# Changes to a minibinder against an ATP synthase delta/epsilon domain

The target was the ATP synthase F1 complex delta/epsilon subunit N-terminal domain-containing protein from the Microgenomates group.

Target sequence: MNMTDELLTVEISSPDKQIWHGTAESVSSENSAGVFDILPFHANFITIIEDKPIKIKTLDKTEEFKFANSILYVSLNKVLIYTL

Starting binder: ERRRRRYHDVIGFRVEDPGGEEIEFYARRSGGSALETLSAGLPRLKRLLEALLAAAERSENEARRRDNVRMLRRALDIVDFAMPSVAAARAAEQ

Every structure and binding outcome here was computed, and none was measured.

## Trial 1

The binder changes were R to N at position 4 (loop), F to T at 25 (strand 2) and I to L at 78 (helix 2). The starting design had no reliable placement on the target, so no contacts could be assigned. The predicted effect was unfavorable for binding. The variant's placement was also uncertain, leaving the decline unexplained, and the start remained the running best.

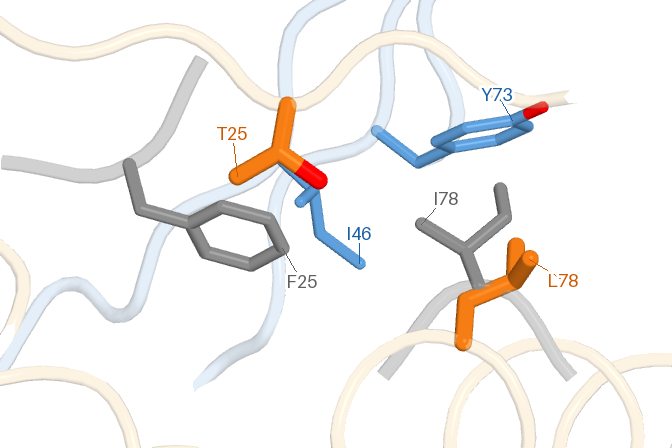
I to L at 78 and F to T at 25 with target I46 and Y73; close-ups show old side chains gray, new ones orange and target residues blue. Here and below, any dashes link polar atoms that lie close in one sampled model; the text follows the consensus of the predictions, so the two can differ.

## Trial 2

This trial changed R to H at position 4, I to V at 23 (strand 2) and R to M at 74 (helix 2), none with known contacts. The variant was expected to bind more weakly than the running best and was dropped. No dependable interface emerged to explain why.

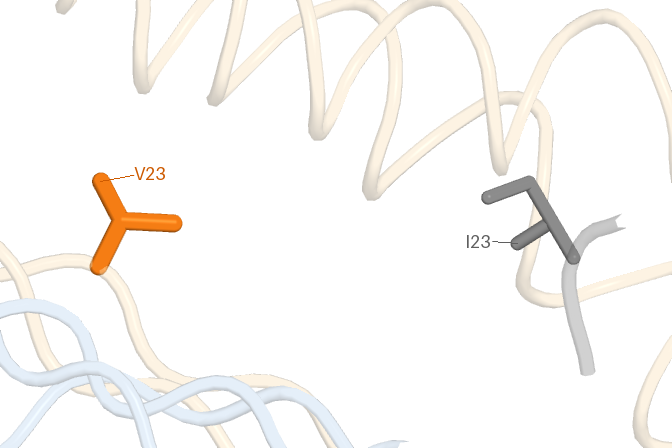
I to V at 23, old binder overlaid on the new pose, with no target residue close enough to draw.

## Trial 3

R became K at position 28 (strand 2) and A became W at 55 (helix 1), again without known contacts. The predicted call was reduced binding. The pose remained unresolved, and neither change was kept.

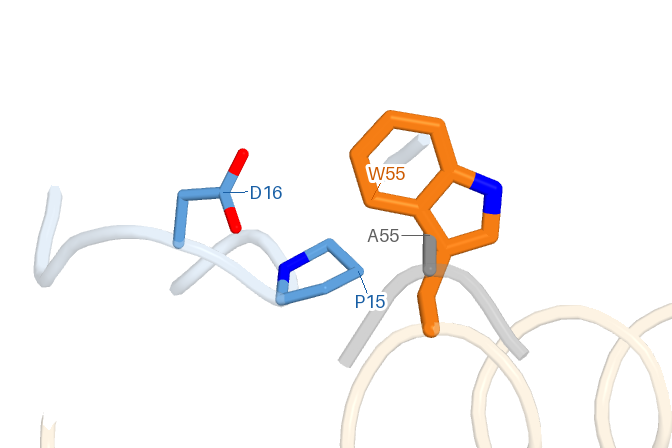
A to W at 55 with target P15 and D16.

## Trial 4

The changes were I to V at position 23 and, in helix 2, M to E at 71 and A to I at 75, all without assigned contacts. Predicted affinity rose greatly, and this became the running best.

A credible pose appeared: V23 rested against target N44 and I46, E71 against target L80, and I75 against target I46 and Y73. The larger side chain at 75 plausibly covered a hydrophobic patch beyond alanine's reach. No change was isolated, though V23 had not sufficed in trial 2.

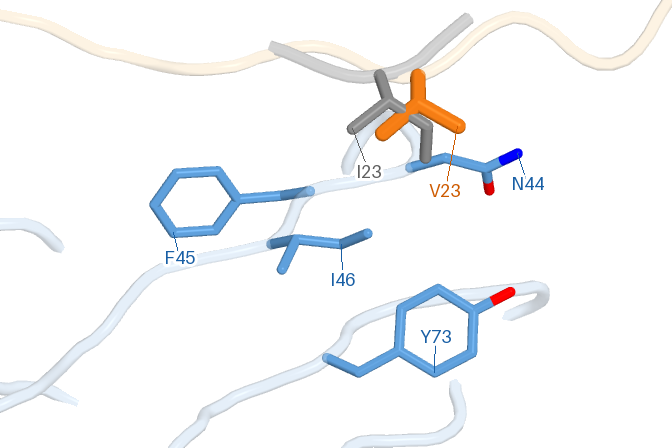
I to V at 23 with target N44, F45, I46 and Y73.

## Trial 5

R became H at position 28, and in helix 1, L became A at 49 and D at 52. R28 had touched target A33, both leucines target I71, and L52 also target Y82, T83 and L84. Binding was predicted to weaken, and the variant was dropped.

The binder adopted a different pose. H28 lost steady contact, A49 met target Y73, and D52 hydrogen-bonded to target Y73 and S75 and formed a salt bridge with target K78. These polar gains apparently could not replace the leucines' hydrophobic packing.

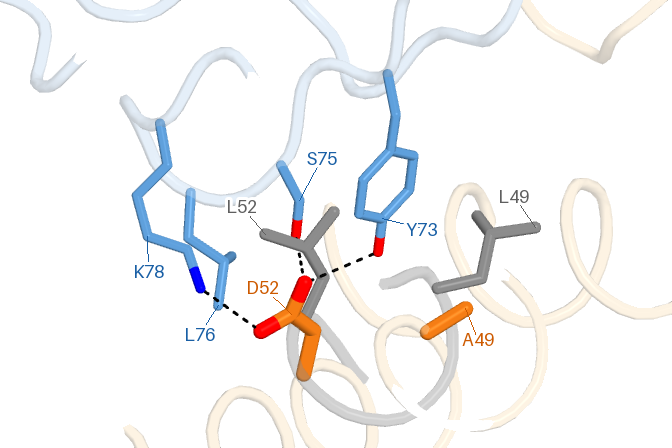
L to D at 52 and L to A at 49, old binder overlaid on the new pose, with target Y73, S75, L76 and K78.

## Trial 6

This trial changed R to Y at position 28, which touched target A33, and S to L at loop position 59, which hydrogen-bonded to the backbone of target P15. The modelled effect was strongly unfavorable, so neither was kept. The pose became unreliable. Leucine cannot supply serine's hydrogen bond, but the tyrosine could also have contributed.

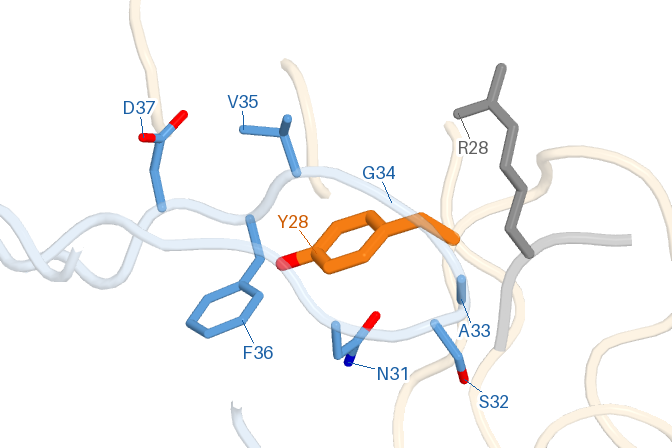
R to Y at 28 with target residues N31 through D37.

## Trial 7

The changes were H to P at loop position 8, Y to R at 26 (strand 2) and I to L at 75. H8 had no steady contact, Y26 lay against target F45, and I75 against target I46 and Y73. Weaker binding was expected, and the running best stood.

P8 stayed unengaged, L75 kept the same partners, and R26 kept target F45 while hydrogen-bonding to target H42. Binder R74 gained packing against target Y73, but binder I78 lost target I46, perhaps because leucine's shape disturbed the neighboring packing.

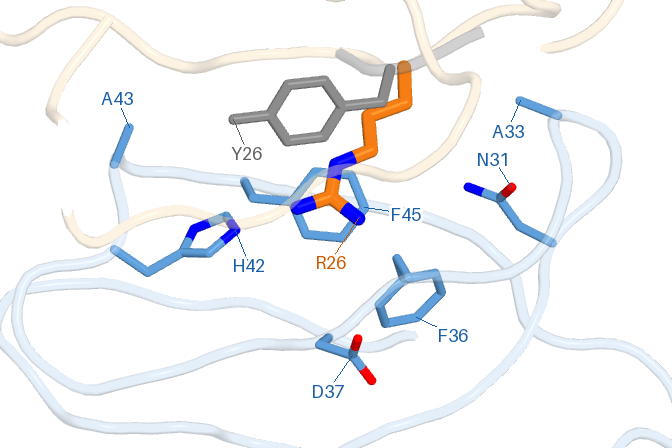
Y to R at 26 with nearby target residues including N31, H42 and F45.

## Trial 8

L became I at position 45 and A at 48, both in helix 1, and E became L at 71. L45 had contacted target I46, I48 and I71; L48 target I48, N69, S70, I71 and L84; and E71 target L80. The predicted call was sharply reduced binding, and the changes were discarded. No trustworthy pose remained. Truncating the widely connected L48 was a plausible cause, though not tested alone.

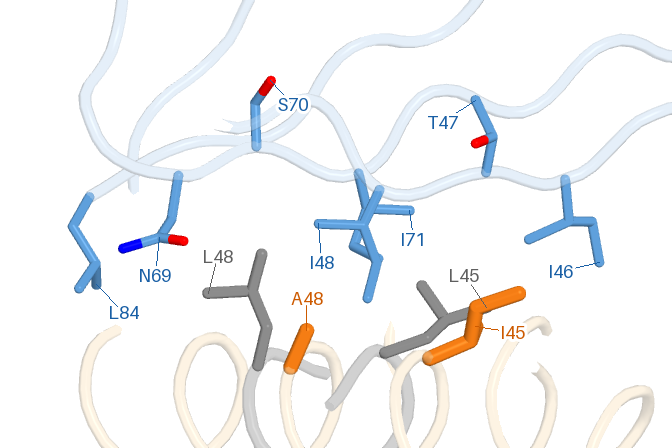
L to I at 45 and L to A at 48 with target residues including I46, I48, I71 and L84.

## Trial 9

This trial changed F to V at position 25, which lay against target I46, and S to L at 59, the partner of target P15's backbone. Predicted affinity fell far below the running best, which was retained. The binder lost its defined placement, as in trial 6. The shared change cast suspicion on leucine at 59, although removing the aromatic ring may also have hurt.

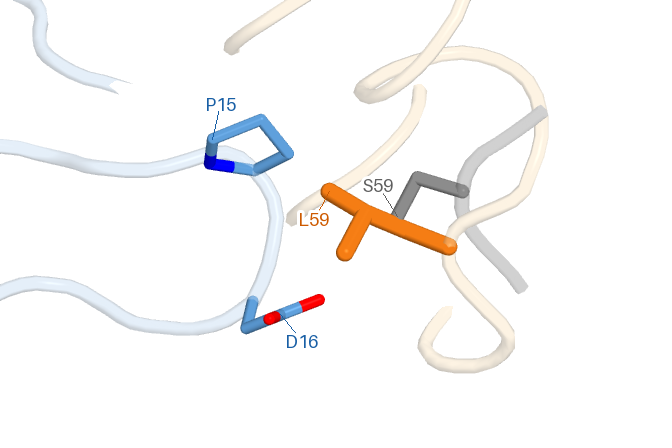
S to L at 59 with target P15 and D16.

## Trial 10

The changes were R to L at loop position 5, A to R at 27 (strand 2) and L to A at 52. R5 had no steady contact, A27 grazed target A33, and L52 sat against target I71, Y82, T83 and L84. Binding was predicted to stay about the same, and nothing was carried forward.

L5 stayed unengaged and A52 only brushed target I71 and L84. However, R27 reached target F36 and hydrogen-bonded to target H42, while binder F25 gained a backbone hydrogen bond to target T47. Gains along the strand may have offset the lost helix packing.

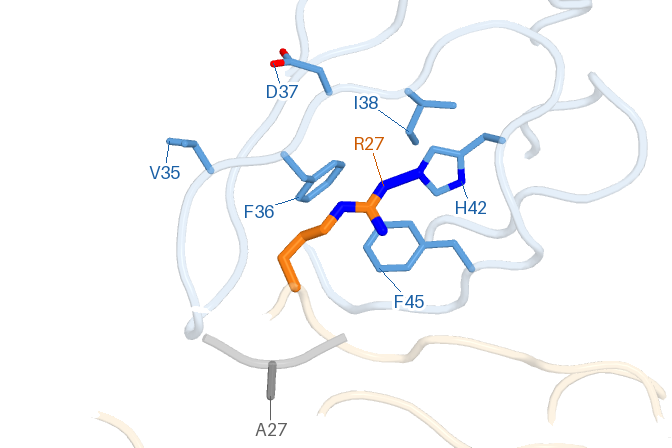
A to R at 27, old binder overlaid on the new pose, with target residues including F36, H42 and F45.

## Trial 11

R became K at position 28 and L at 64 (helix 2). R28 had touched target A33; R64 had lain against target K17 and hydrogen-bonded to the backbones of target S14 and K17. The predicted effect was favorable, making this the running best.

K28 contacted target S32 and A33, and L64 target D16 and K17. Binder N68 picked up the bond to target S14, and binder I78 reached target Y73. Removing a positive charge beside the target's lysine may have helped, though the changes were not separated.

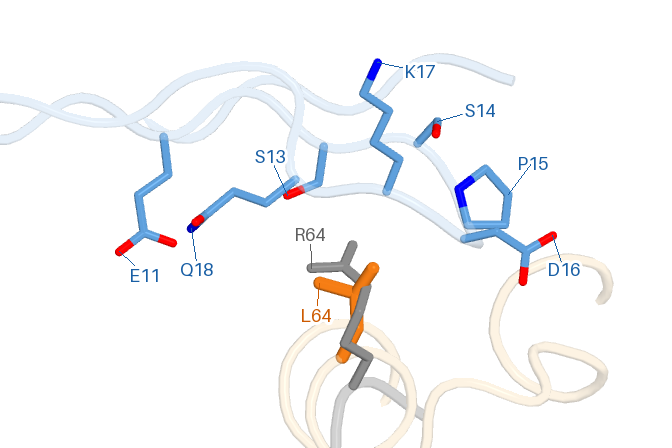
R to L at 64 with target residues including S14, D16 and K17.

## Trial 12

This trial changed K to Q at position 28, which touched target S32 and A33, and R to K at 74, which grazed target Y73. The variant was expected to bind about as tightly and was not adopted. Q28 kept only target A33, and K74 had no steady partner, suggesting the lost contacts were peripheral.

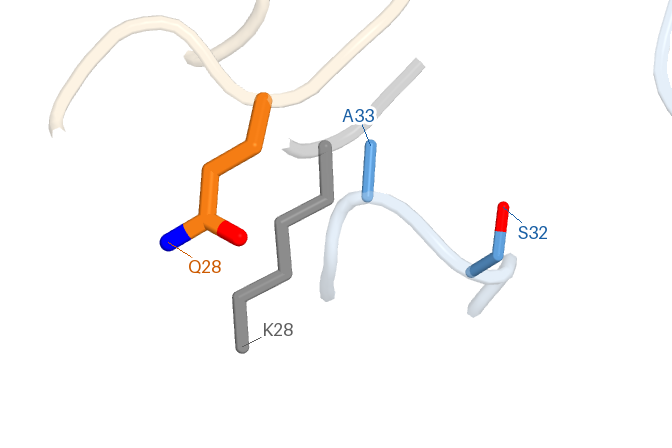
K to Q at 28 with target S32 and A33.

## Trial 13

The changes were A to I at position 27, which brushed target A33, and L to F at 45, which contacted target I46, I48 and I71. The predicted call was greatly reduced binding, and both were rejected.

I27 made no steady contact. F45 added target T47, but binder L48 lost target N69 and binder I75 lost target I46. The bulky ring may have pushed its neighbors off the surface.

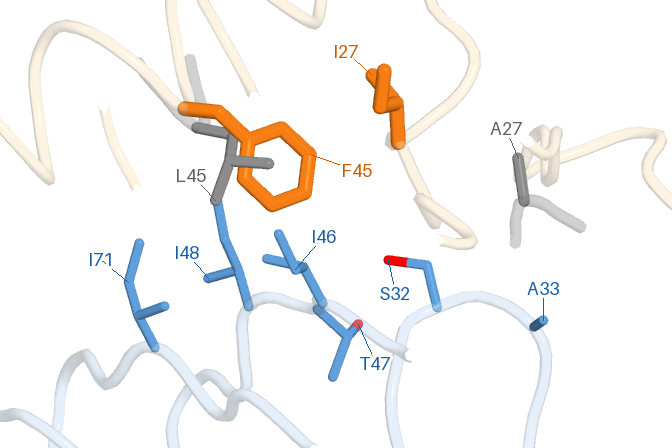
L to F at 45 and A to I at 27 with target residues including A33, I46, T47, I48 and I71.

## Trial 14

In strand 2, E became G at position 21 and F became Y at 25. E21 had hydrogen-bonded to target N44, and F25 had rested on target I46. Predicted affinity roughly matched the running best, which stayed. G21 lost the bond and binder I75 lost target Y82, but Y25 kept target I46. Either aromatic ring seemed adequate here, and the E21 bond dispensable.

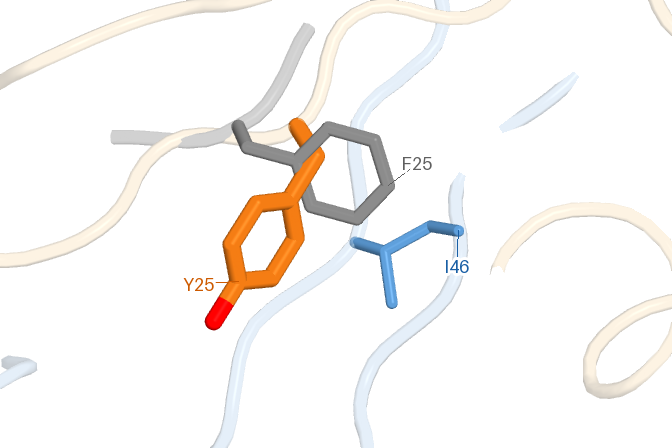
F to Y at 25 with target I46.

## Trial 15

Y became Q at position 26, G became Y at 41 (helix 1), and L became V at 45. Y26 had touched target F45, G41 had no steady partner, and L45 had contacted target I46, I48 and I71. Binding was predicted to strengthen, and this became the running best.

Q26 kept target F45 and hydrogen-bonded to target N31. Y41 lay against target I48 and hydrogen-bonded to its backbone, while V45 retained only that residue. Binder V23 and E24 both gained target F45. The smaller valine may have made room for the tyrosine, but credit belonged to the set.

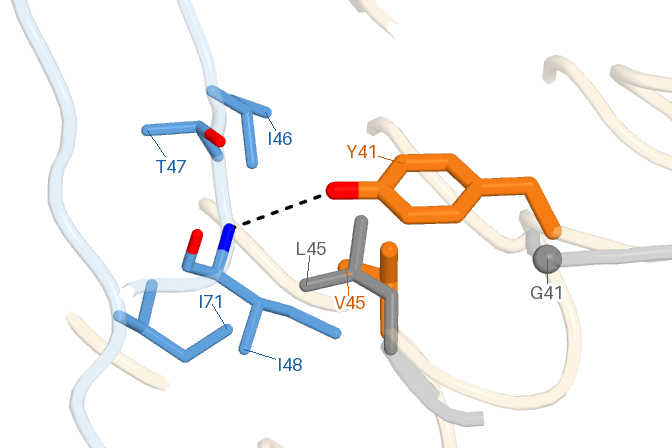
L to V at 45 and G to Y at 41 with target I46, T47, I48 and I71.

## Trial 16

This trial changed F to Y at position 25, against target I46, and Y to S at 41, the partner of target I48. The modelled effect was unfavorable, and the running best stood.

The pose shifted, and neither new residue held steady contact. Binder E22 lost its backbone bond to target N44, and binder V23 lost target F45 and I46. Since Y25 had been tolerated in trial 14, losing Y41 was the likelier cause.

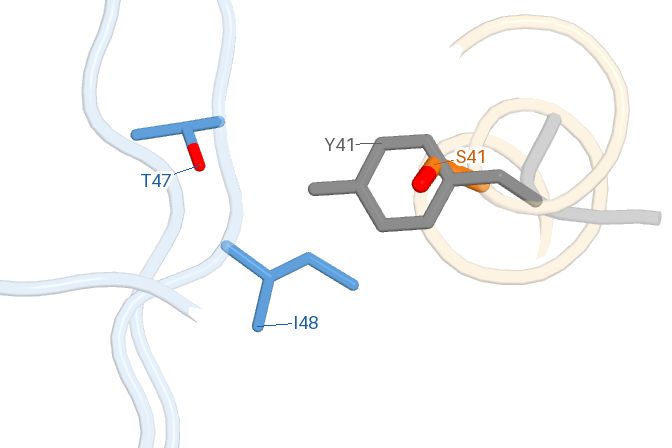
Y to S at 41 with target T47 and I48.

## Trial 17

The changes were A to R at position 51 (helix 1), which grazed target L84, and R to H at 74, by now hydrogen-bonded to target Y73. About equal binding was expected, and neither was kept. R51 remained marginal, while H74 preserved the bond and packed against the target's ring, apparently substituting adequately for arginine.

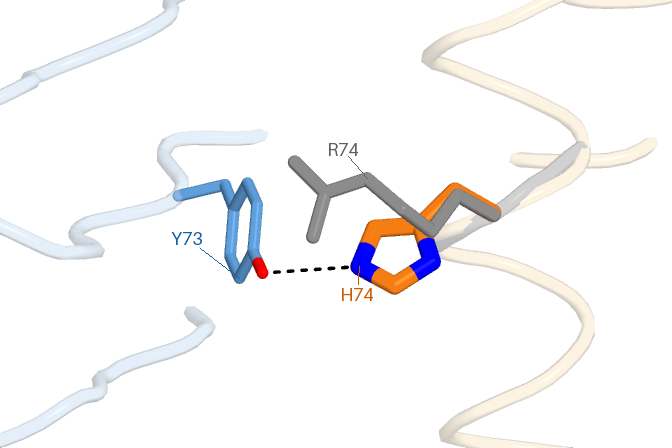
R to H at 74 with target Y73.

## Trial 18

E became V at position 22 (strand 2), and A became R at both 40 and 51 (helix 1). E22 had a backbone hydrogen bond to target N44, A40 no steady contact, and A51 a glancing one with target L84. The predicted call was little change, so the running best remained.

V22 only skimmed target N44, and neither arginine gained a partner. Binder Q26 lost its bond to target N31, while binder Y41 gained one to target T47, perhaps compensating.

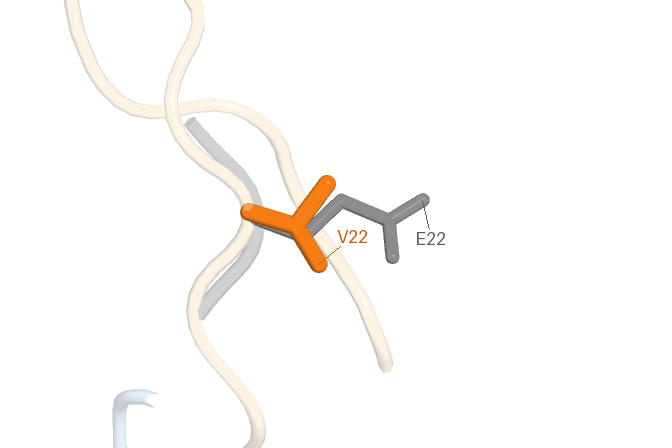
E to V at 22, with no target residue close enough to draw.

## Trial 19

In helix 2, L became A at position 72 and R became K at 74. L72 had rested against target Y82, and R74 had hydrogen-bonded to target Y73. Predicted affinity dropped steeply, and the variant was discarded.

A72 lost contact and K74 only grazed target Y73. Binder E71 met target Y82, but binder L52 lost target I71. A cavity at 72 seemed the likelier cause, although K74 had been tolerated only before that position formed its hydrogen bond.

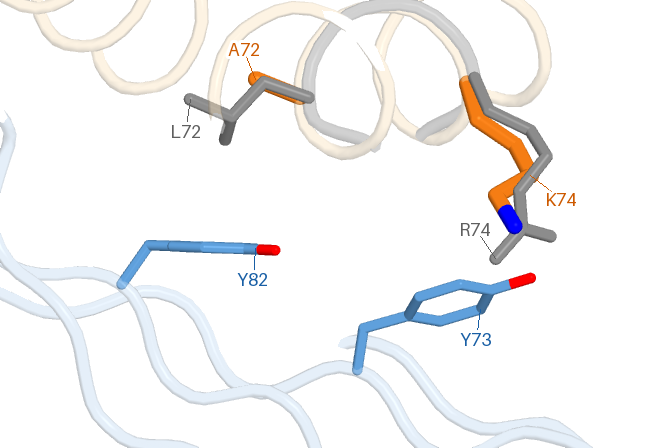
R to K at 74 and L to A at 72 with target Y73 and Y82.

## The overall best design

The best design came from trial 15 and also carried the changes from trials 4 and 11. It had a confidently modelled interface and was predicted to bind far better than the start.

Final binder: ERRRRRYHDVIGFRVEDPGGEEVEFQAKRSGGSALETLSAYLPRVKRLLEALLAAAERSENEALRRDNVRELRRILDIVDFAMPSVAAARAAEQ

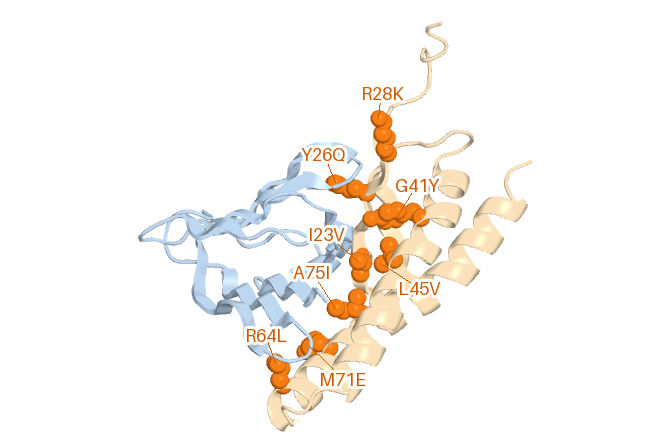
The final complex, with the target pale blue, the binder pale orange and side chains differing from the start as orange spheres.

## What the predictions favor against this target

The predictions favored a binder strand running along target N44 to I46, held by backbone hydrogen bonds from binder positions 22 and 24. Valine at 23 and an aromatic ring at 25 covered target I46, while glutamine at 26 reached target N31.

Beside the strand, they favored hydrophobic helix faces. Binder Y41 and V45 covered target I48, leucines at 48, 49 and 52 gathered around target I71, L72 met target Y82, and isoleucines at 75 and 78 covered target I46 and Y73. At the edges, the preferred binder residues were serine at 59 for hydrogen bonds to target P15 and D16, leucine at 64 beside target K17, and arginine or histidine at 74 for target Y73. Binder R44 formed a salt bridge with target E50 but was never varied.

Changes to avoid, all inferred from combined variants, were alanine at 48 or 72, serine at 41, phenylalanine at 45, leucine at 59, and aspartate at 52 paired with alanine at 49. Extra polar contacts did not reliably improve predicted binding when hydrophobic packing was lost.